The target is the head-tail adaptor protein from Hyphomicrobiales.

Target sequence: MAYETNGFKLLTDGLSGASTMKTWLLDSVDAIATVNTSNYVGDGHARGARQGDIVIVRTRTTTLAGPVTAIHHCWVIDEKTGSDGRGIDLTDGLAITATDTD

Starting minibinder sequence: SLLDLMSEIQISVVLFVKDYGEKMEFMMKSNKIWKEAEKKYGGPLSKKQQKEAIKEIIELFREYAGDEGVEEFEKALENS

This is the structural model for those sequences.
């Protein structure tokens, strides 16, 4: 498991609407089954992610700059995960995947 | 890849559509388009079938986010 903090980015902070919910982008070379493990994003709560935020997870090939092989629309479902309370848990997500990318 | 294009469409929706509910509706409807295509063709989508699904999702984008950017998405799809 290799959560990379530079792959987790805020897209919108929710200030433009009636909701405080945010939207995040997460690039990862790990499969969604690893990414949605509790506390995989082990600093997510510390970085401001909260229950109900949208997380667009892009599964990348080999590196964070590699081709996208899956997209999952996830939500932050649990916050303050991990023994230190700094992490989050994501839903399994709504999947858009491909097995033939070329 | 075609999913690189899909992710750009989805990021654009998030950036152009400010309403949280409309963002979620787009995500749910685009997922339904993809899953219904997989059901129609009986499995994972071929590249041609992915292009068909993405054409429908581009039209869904137009409905939620307007015409800005659609021509670029259509050109990228045609050239992929």
């Amino acid at each position: 498991m290799a959560y990379e903090t530079n792959g987790f980015k805020l897209l919108t902070d929710g200030l433009s609407g009636a909701s405080t919910m945010k939207t995040w982008l997460l690039d990862s070379v790990d499969a969604i089954a690893t990414v949605n493990t509790s506390n995989y994003v082990g600093d997510g709560h510390a970085r401001g992610a909260r229950q109900g935020d949208i997380v667009i997870v892009r599964t990348r090939t080999t590196t964070l700059a590699g081709p996208v092989t899956a997209i999952h629309h996830c939500w932050v479902i649990d916050e303050k995960t991990g023994s230190d309370g700094r992490g989050i848990d994501l839903t399994d997500g709504l999947a858009i995947t491909a097995t033939d990318t070329d | 890849s075609l999913l690189d294009l899909m992710s750009e469409i989805q990021i654009s929706v998030v950036l152009f559509v400010k309403d949280y509910g409309e963002k979620m509706e787009f995500m749910m409807k685009s997922n339904k388009i993809w899953k219904e295509a997989e059901k129609k063709y009986g499995g994972p989508l071929s590249k041609k079938q992915q292009k068909e699904a993405i054409k429908e999702i581009i039209e869904l984008f137009r409905e939620y986010a307007g015409d800005e950017g659609v021509e670029e998405f259509e050109k990228a799809l045609e050239n992929s």

All structures and binding effects described here are computational predictions, not measurements.

## Lys18Gln

The Lys18Gln mutant is predicted to bind more tightly than the starting design and becomes the baseline. In this binder loop, lysine only grazes target Ser16, and glutamine lightly touches both Ser16 and Gly17. The gain may arise elsewhere: binder Met6 now meets target Ile71, Val14 meets target Ile56, and Lys23 hydrogen-bonds to target Thr23, although Leu3 leaves target Ala70.

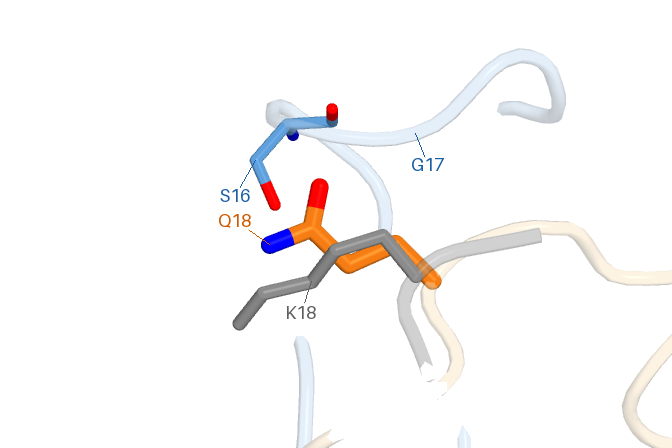
Lys18Gln beside target Ser16 and Gly17, with the old side chain gray, the new one orange and target residues blue. In every panel, a dashed line is a polar contact in that particular model; the discussion ignores those that don't recur across predictions.

## Asn31His

With Asn31His in helix 2, the modelled interface improves, and the swap is carried forward. Histidine keeps asparagine's contact with target Leu94 and its hydrogen bond to the Ala95 backbone, and also packs against Ala95. The ring probably covers more of this strand while preserving the polar anchor.

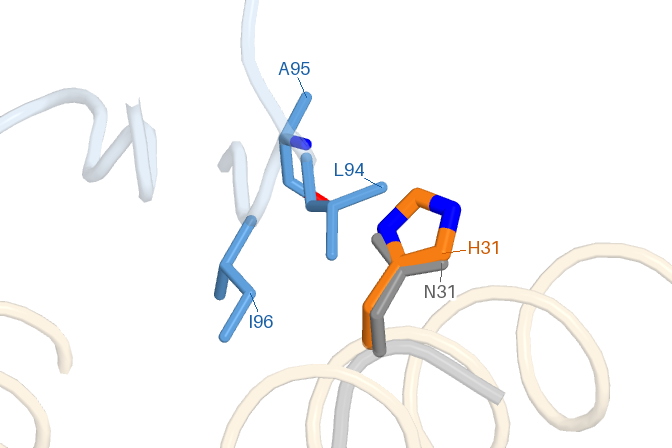
Asn31His with target Leu94, Ala95 and Ile96.

## Lys47Arg

Lys47Arg in helix 3 gives a predicted loss. Lysine barely reaches target Asp102, whereas arginine rests against it and forms a salt bridge. Elsewhere, binder Val14 replaces Leu15 against target Leu11, and binder Lys23 loses its bond to target Thr23. A salt bridge to a loop may be worth too little to offset these shifts.

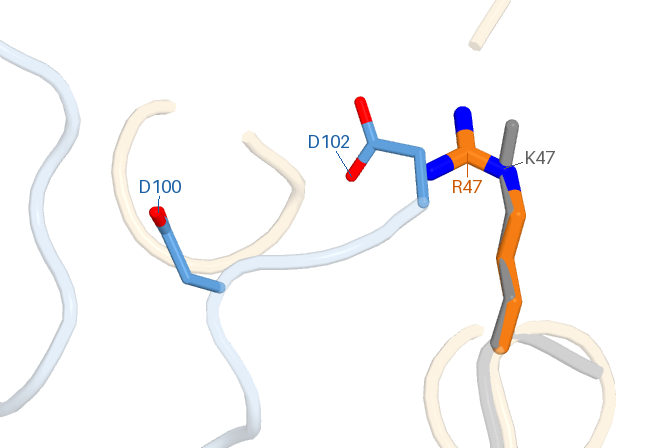
Lys47Arg with target Asp100 and Asp102.

## Val14Ile

The Val14Ile mutant is predicted to bind far more weakly. In helix 1, valine contacts target Thr23 and Ile56, while isoleucine keeps Thr23 but trades Ile56 for Leu11. Binder Ile11 and Leu15 both leave target Leu11, and the salt bridge from binder Glu8 to target Arg58 disappears. The extra methylene may crowd a closely fitted site and displace the helix.

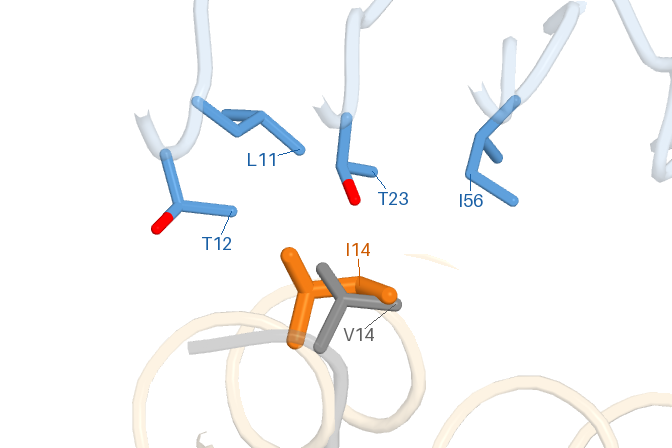
Val14Ile among target Leu11, Thr12, Thr23 and Ile56.

## Leu45Pro

Leu45Pro, in the loop before helix 3, is predicted to be severely damaging. Leucine has no stable target contact, and proline only brushes target Thr97. Distant contacts are lost, including binder Glu8 with target Arg58 and binder Val14 with target Ile56. Proline restricts the backbone, so the cause may lie in the binder's own fold.

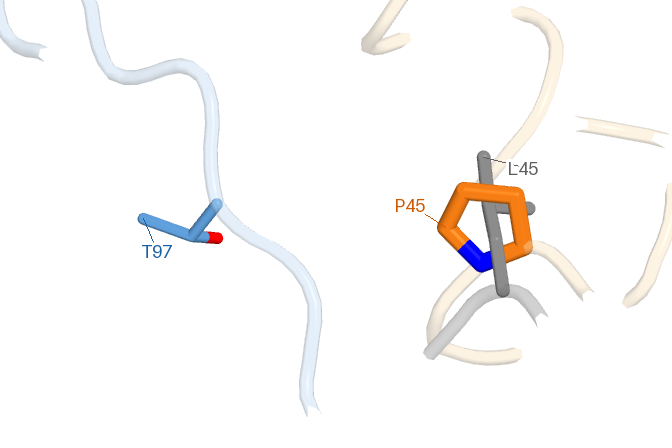
Leu45Pro near target Thr97.

## Gln10Lys and Glu38Trp

When Gln10Lys and Glu38Trp are combined, the modelled interface deteriorates sharply, and no reliable binding arrangement emerges. In the baseline, Gln10 in helix 1 packs against and hydrogen-bonds to target His73, while Glu38 in helix 2 only skims target Thr97. Either a charge near the target's isoleucines or a bulky ring could be responsible, and this mutant cannot separate them.

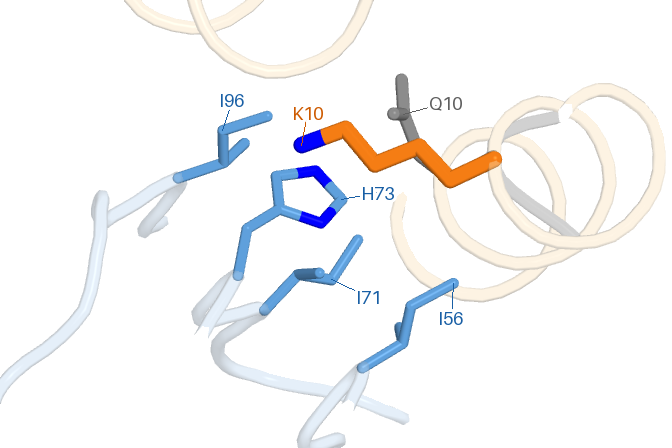
Gln10Lys laid onto the baseline pose, with target Ile56, Ile71, His73 and Ile96.

## Lys47Thr

The Lys47Thr mutant is inferior by the score. Threonine turns lysine's glancing contact with target Asp102 into packing and hydrogen bonds from both side chain and backbone. However, helix 1 loses contacts with target Leu11, Ile56 and Arg58, with only Val14 newly reaching Leu11. As with arginine, a closer hold on Asp102 appears not to compensate for changes elsewhere.

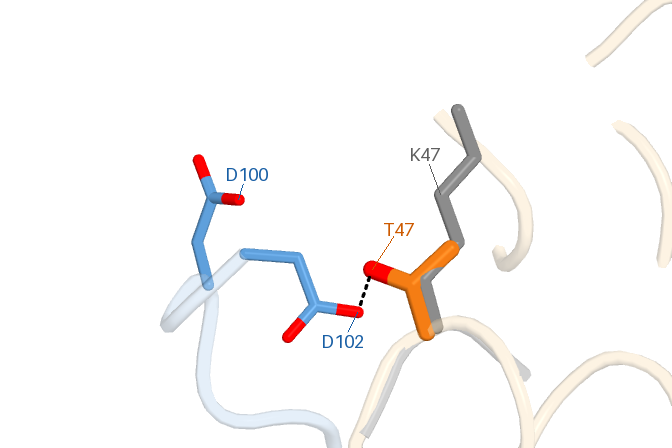
Lys47Thr with target Asp100 and Asp102.

## Gln10Asp

Gln10Asp is predicted to weaken binding. Aspartate retains both the packing and the hydrogen bond with target His73, so the direct contacts do not explain the loss. Binder Ile11 and Leu15 leave target Leu11 as Val14 reaches it. A charged group may be costly to bury beside the hydrophobic target residues Ile56 and Ile71.

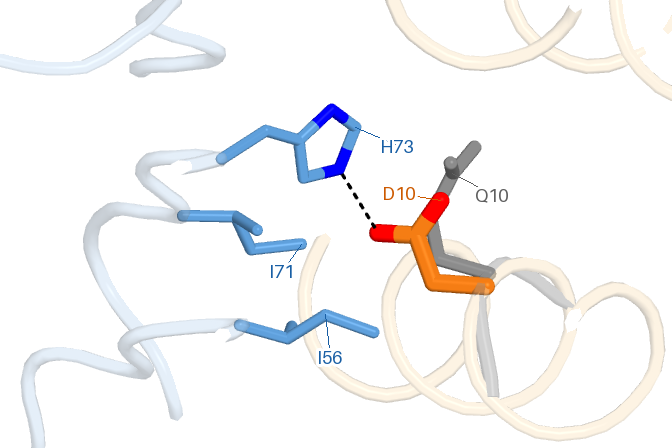
Gln10Asp with target Ile56, Ile71 and His73.

## Leu3Met

Leu3Met, early in helix 1, is predicted to be tolerated without benefit, so the baseline keeps leucine. Both side chains contact target Val68, Thr69, Ala70, Ile96 and Ala98, and methionine exchanges Thr97 for Ile71. A hydrophobic residue of similar size seems to fill the site equally well, even though binder Ser1 and Glu8 lose their polar links to the target.

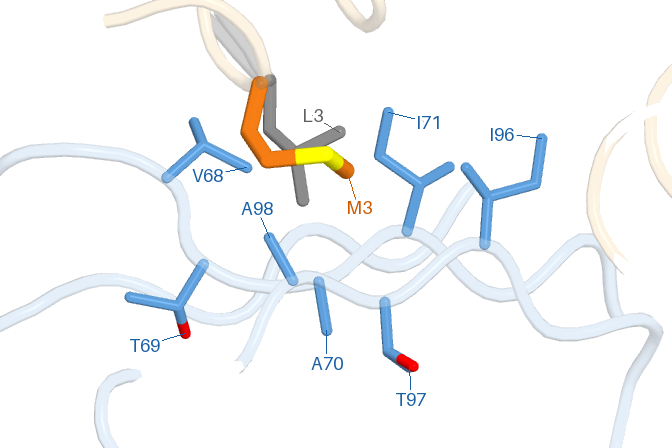
Leu3Met among target Val68, Thr69, Ala70, Ile71, Ile96, Thr97 and Ala98.

## Met27Asn

A large predicted loss follows Met27Asn in helix 2, and the complex can no longer be modelled with confidence. Methionine lies across target Ile54, Ile56 and His73. Asparagine is shorter and polar, so it probably leaves this largely hydrophobic surface poorly covered.

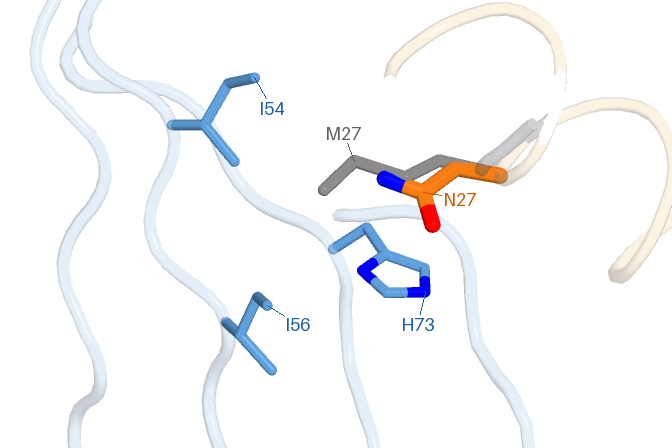
Met27Asn laid onto the baseline pose, with target Ile54, Ile56 and His73.

## Lys35Arg

Lys35Arg leaves the score essentially unchanged and is not retained. Neither side chain at this helix 2 position makes a lasting target contact, and the charge is conserved, which is consistent with a neutral result.

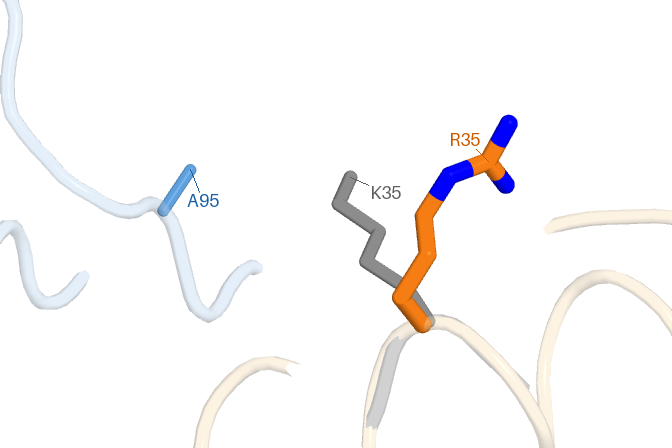
Lys35Arg with target Ala95.

## Met27Leu and Pro44Thr

The mutant carrying Met27Leu and Pro44Thr is predicted to bind more weakly. Leu27 keeps target Ile54 and His73 but does not reach Ile56, while Thr44 contacts target Thr99 just as proline does. The shorter reach of leucine is a plausible cause, but a loop loosened by removing proline could also contribute.

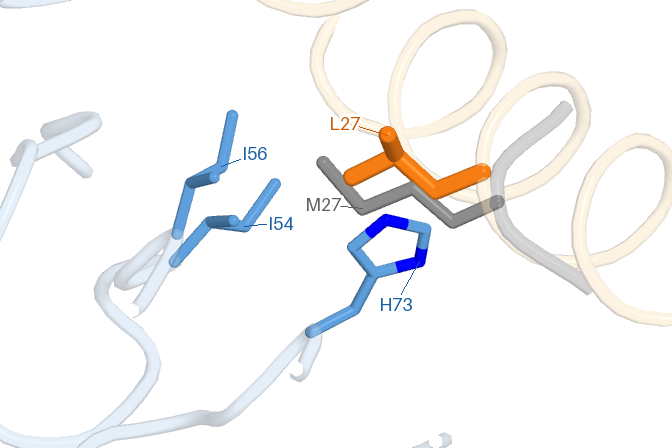
Met27Leu with target Ile54, Ile56 and His73.

## Leu3Thr

Leu3Thr is far inferior to the baseline by the score. Threonine keeps target Val68 and Thr69 and picks up Ile71, but loses Ala70, Ile96, Thr97 and Ala98. Neighbouring binder residues also loosen: Ser1 and Asp4 lose contacts with target Val68, and Ser7 no longer packs against target Arg58. Unlike leucine or methionine, threonine appears too short and polar to span these two stretches of the target.

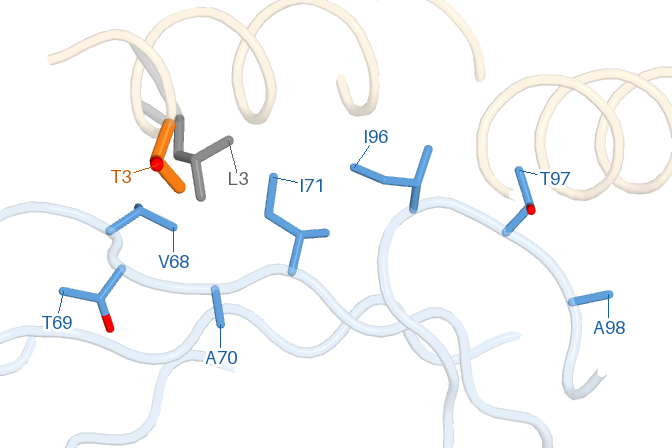
Leu3Thr among target Val68, Thr69, Ala70, Ile71, Ile96, Thr97 and Ala98.

## Ile11Leu

The modelled interface deteriorates greatly with Ile11Leu in helix 1. Isoleucine contacts target Leu11 and Leu25, whereas leucine keeps only Leu25. Binder Ser7 also loses its packing with target Arg58 and Ile71, and binder Glu8 loses its salt bridge. Because the two side chains are isomers, the position of the branch probably matters for seating the helix.

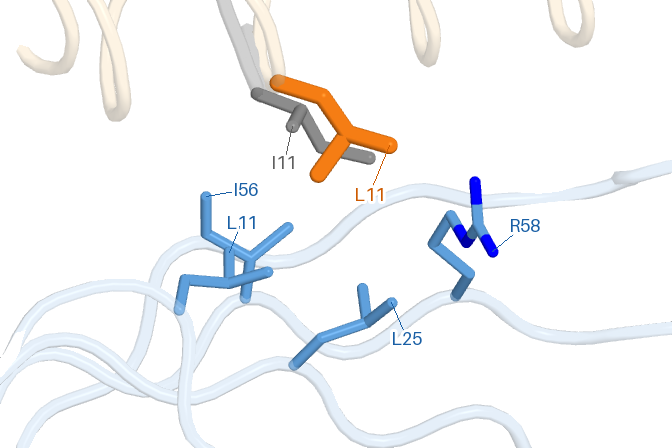
Ile11Leu with target Leu11, Leu25, Ile56 and Arg58.

## Gln10Ile and Lys47Arg

Together, Gln10Ile and Lys47Arg are predicted to be advantageous, and both enter the baseline. Ile10 gives up glutamine's hydrogen bond to target His73 but packs against Ile56, Ile71 and His73. Arg47 only grazes target Asp100 and Asp102. Since Lys47Arg alone gives a predicted loss, the gain most likely comes from hydrophobic packing by Ile10, although that swap is not tested alone. The gain holds despite lost contacts at binder Ser1, Glu8 and Ile11.

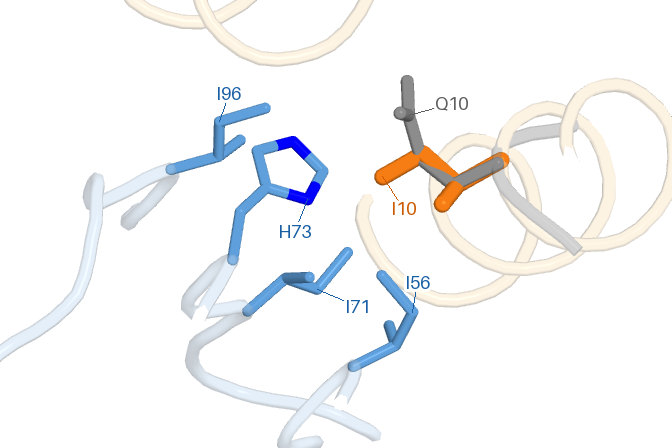
Gln10Ile with target Ile56, Ile71, His73 and Ile96.

## Met6Gln

Met6Gln in helix 1 produces a large predicted loss, with no dependable placement of the binder. Methionine rests against target Ile71. Glutamine is similar in length, which suggests that the problem is its polar amide in a hydrophobic setting.

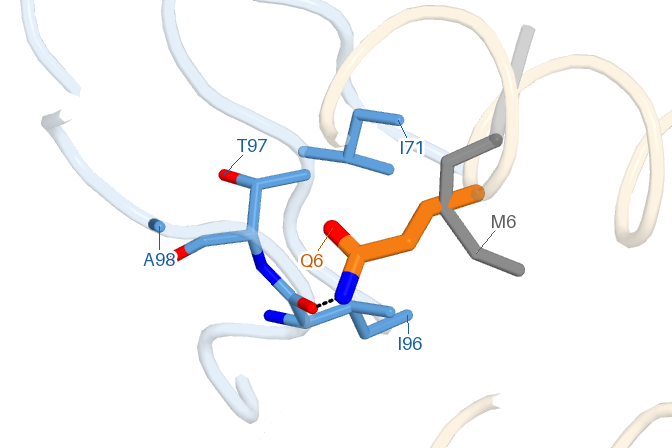
Met6Gln laid onto the baseline pose, with target Ile71, Ile96, Thr97 and Ala98.

## Final design and target preferences

The best design carries Gln10Ile, Lys18Gln, Asn31His and Lys47Arg. It is far superior to the starting design by the score, and its interface is modelled with confidence.

Final sequence: SLLDLMSEIIISVVLFVQDYGEKMEFMMKSHKIWKEAEKKYGGPLSRKQQKEAIKEIIELFREYAGDEGVEEFEKALENS

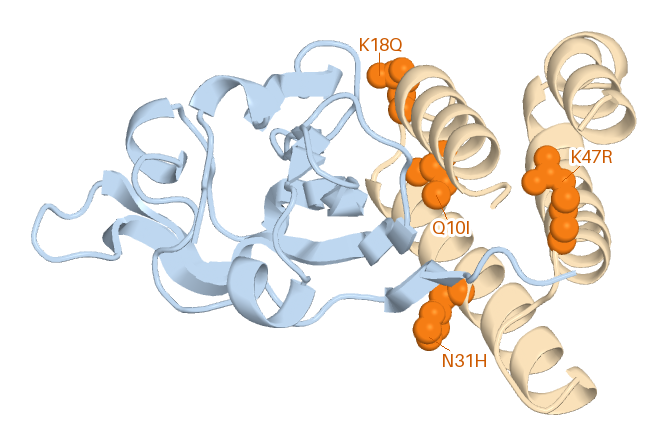
The final complex, with the target pale blue, the binder pale orange and the side chains that differ from the start as orange spheres.

The predictions favor close hydrophobic packing of binder helices 1 and 2 against the target's strands. Position 3 suits leucine or methionine, long enough to link target Val68 with Ile96 and Ala98. Methionine is favored at position 6, against target Ile71, and at position 27, across target Ile54, Ile56 and His73. Position 10 appears to prefer isoleucine to a polar residue. Shape matters at Ile11, against target Leu25, and at Val14, against target Thr23, where even conservative swaps bring large predicted losses.

Around this core, the predictions favor Gln18 beside target Ser16, and His31, which combines packing on target Leu94 and Ala95 with a backbone hydrogen bond. Binder Tyr20 and Trp34, though never varied, likewise pair packing with hydrogen bonds to the target. The predictions argue against polar replacements in the hydrophobic core, a charge at position 10, proline at position 45, and pursuing contacts with target Asp102 at the expense of the main interface.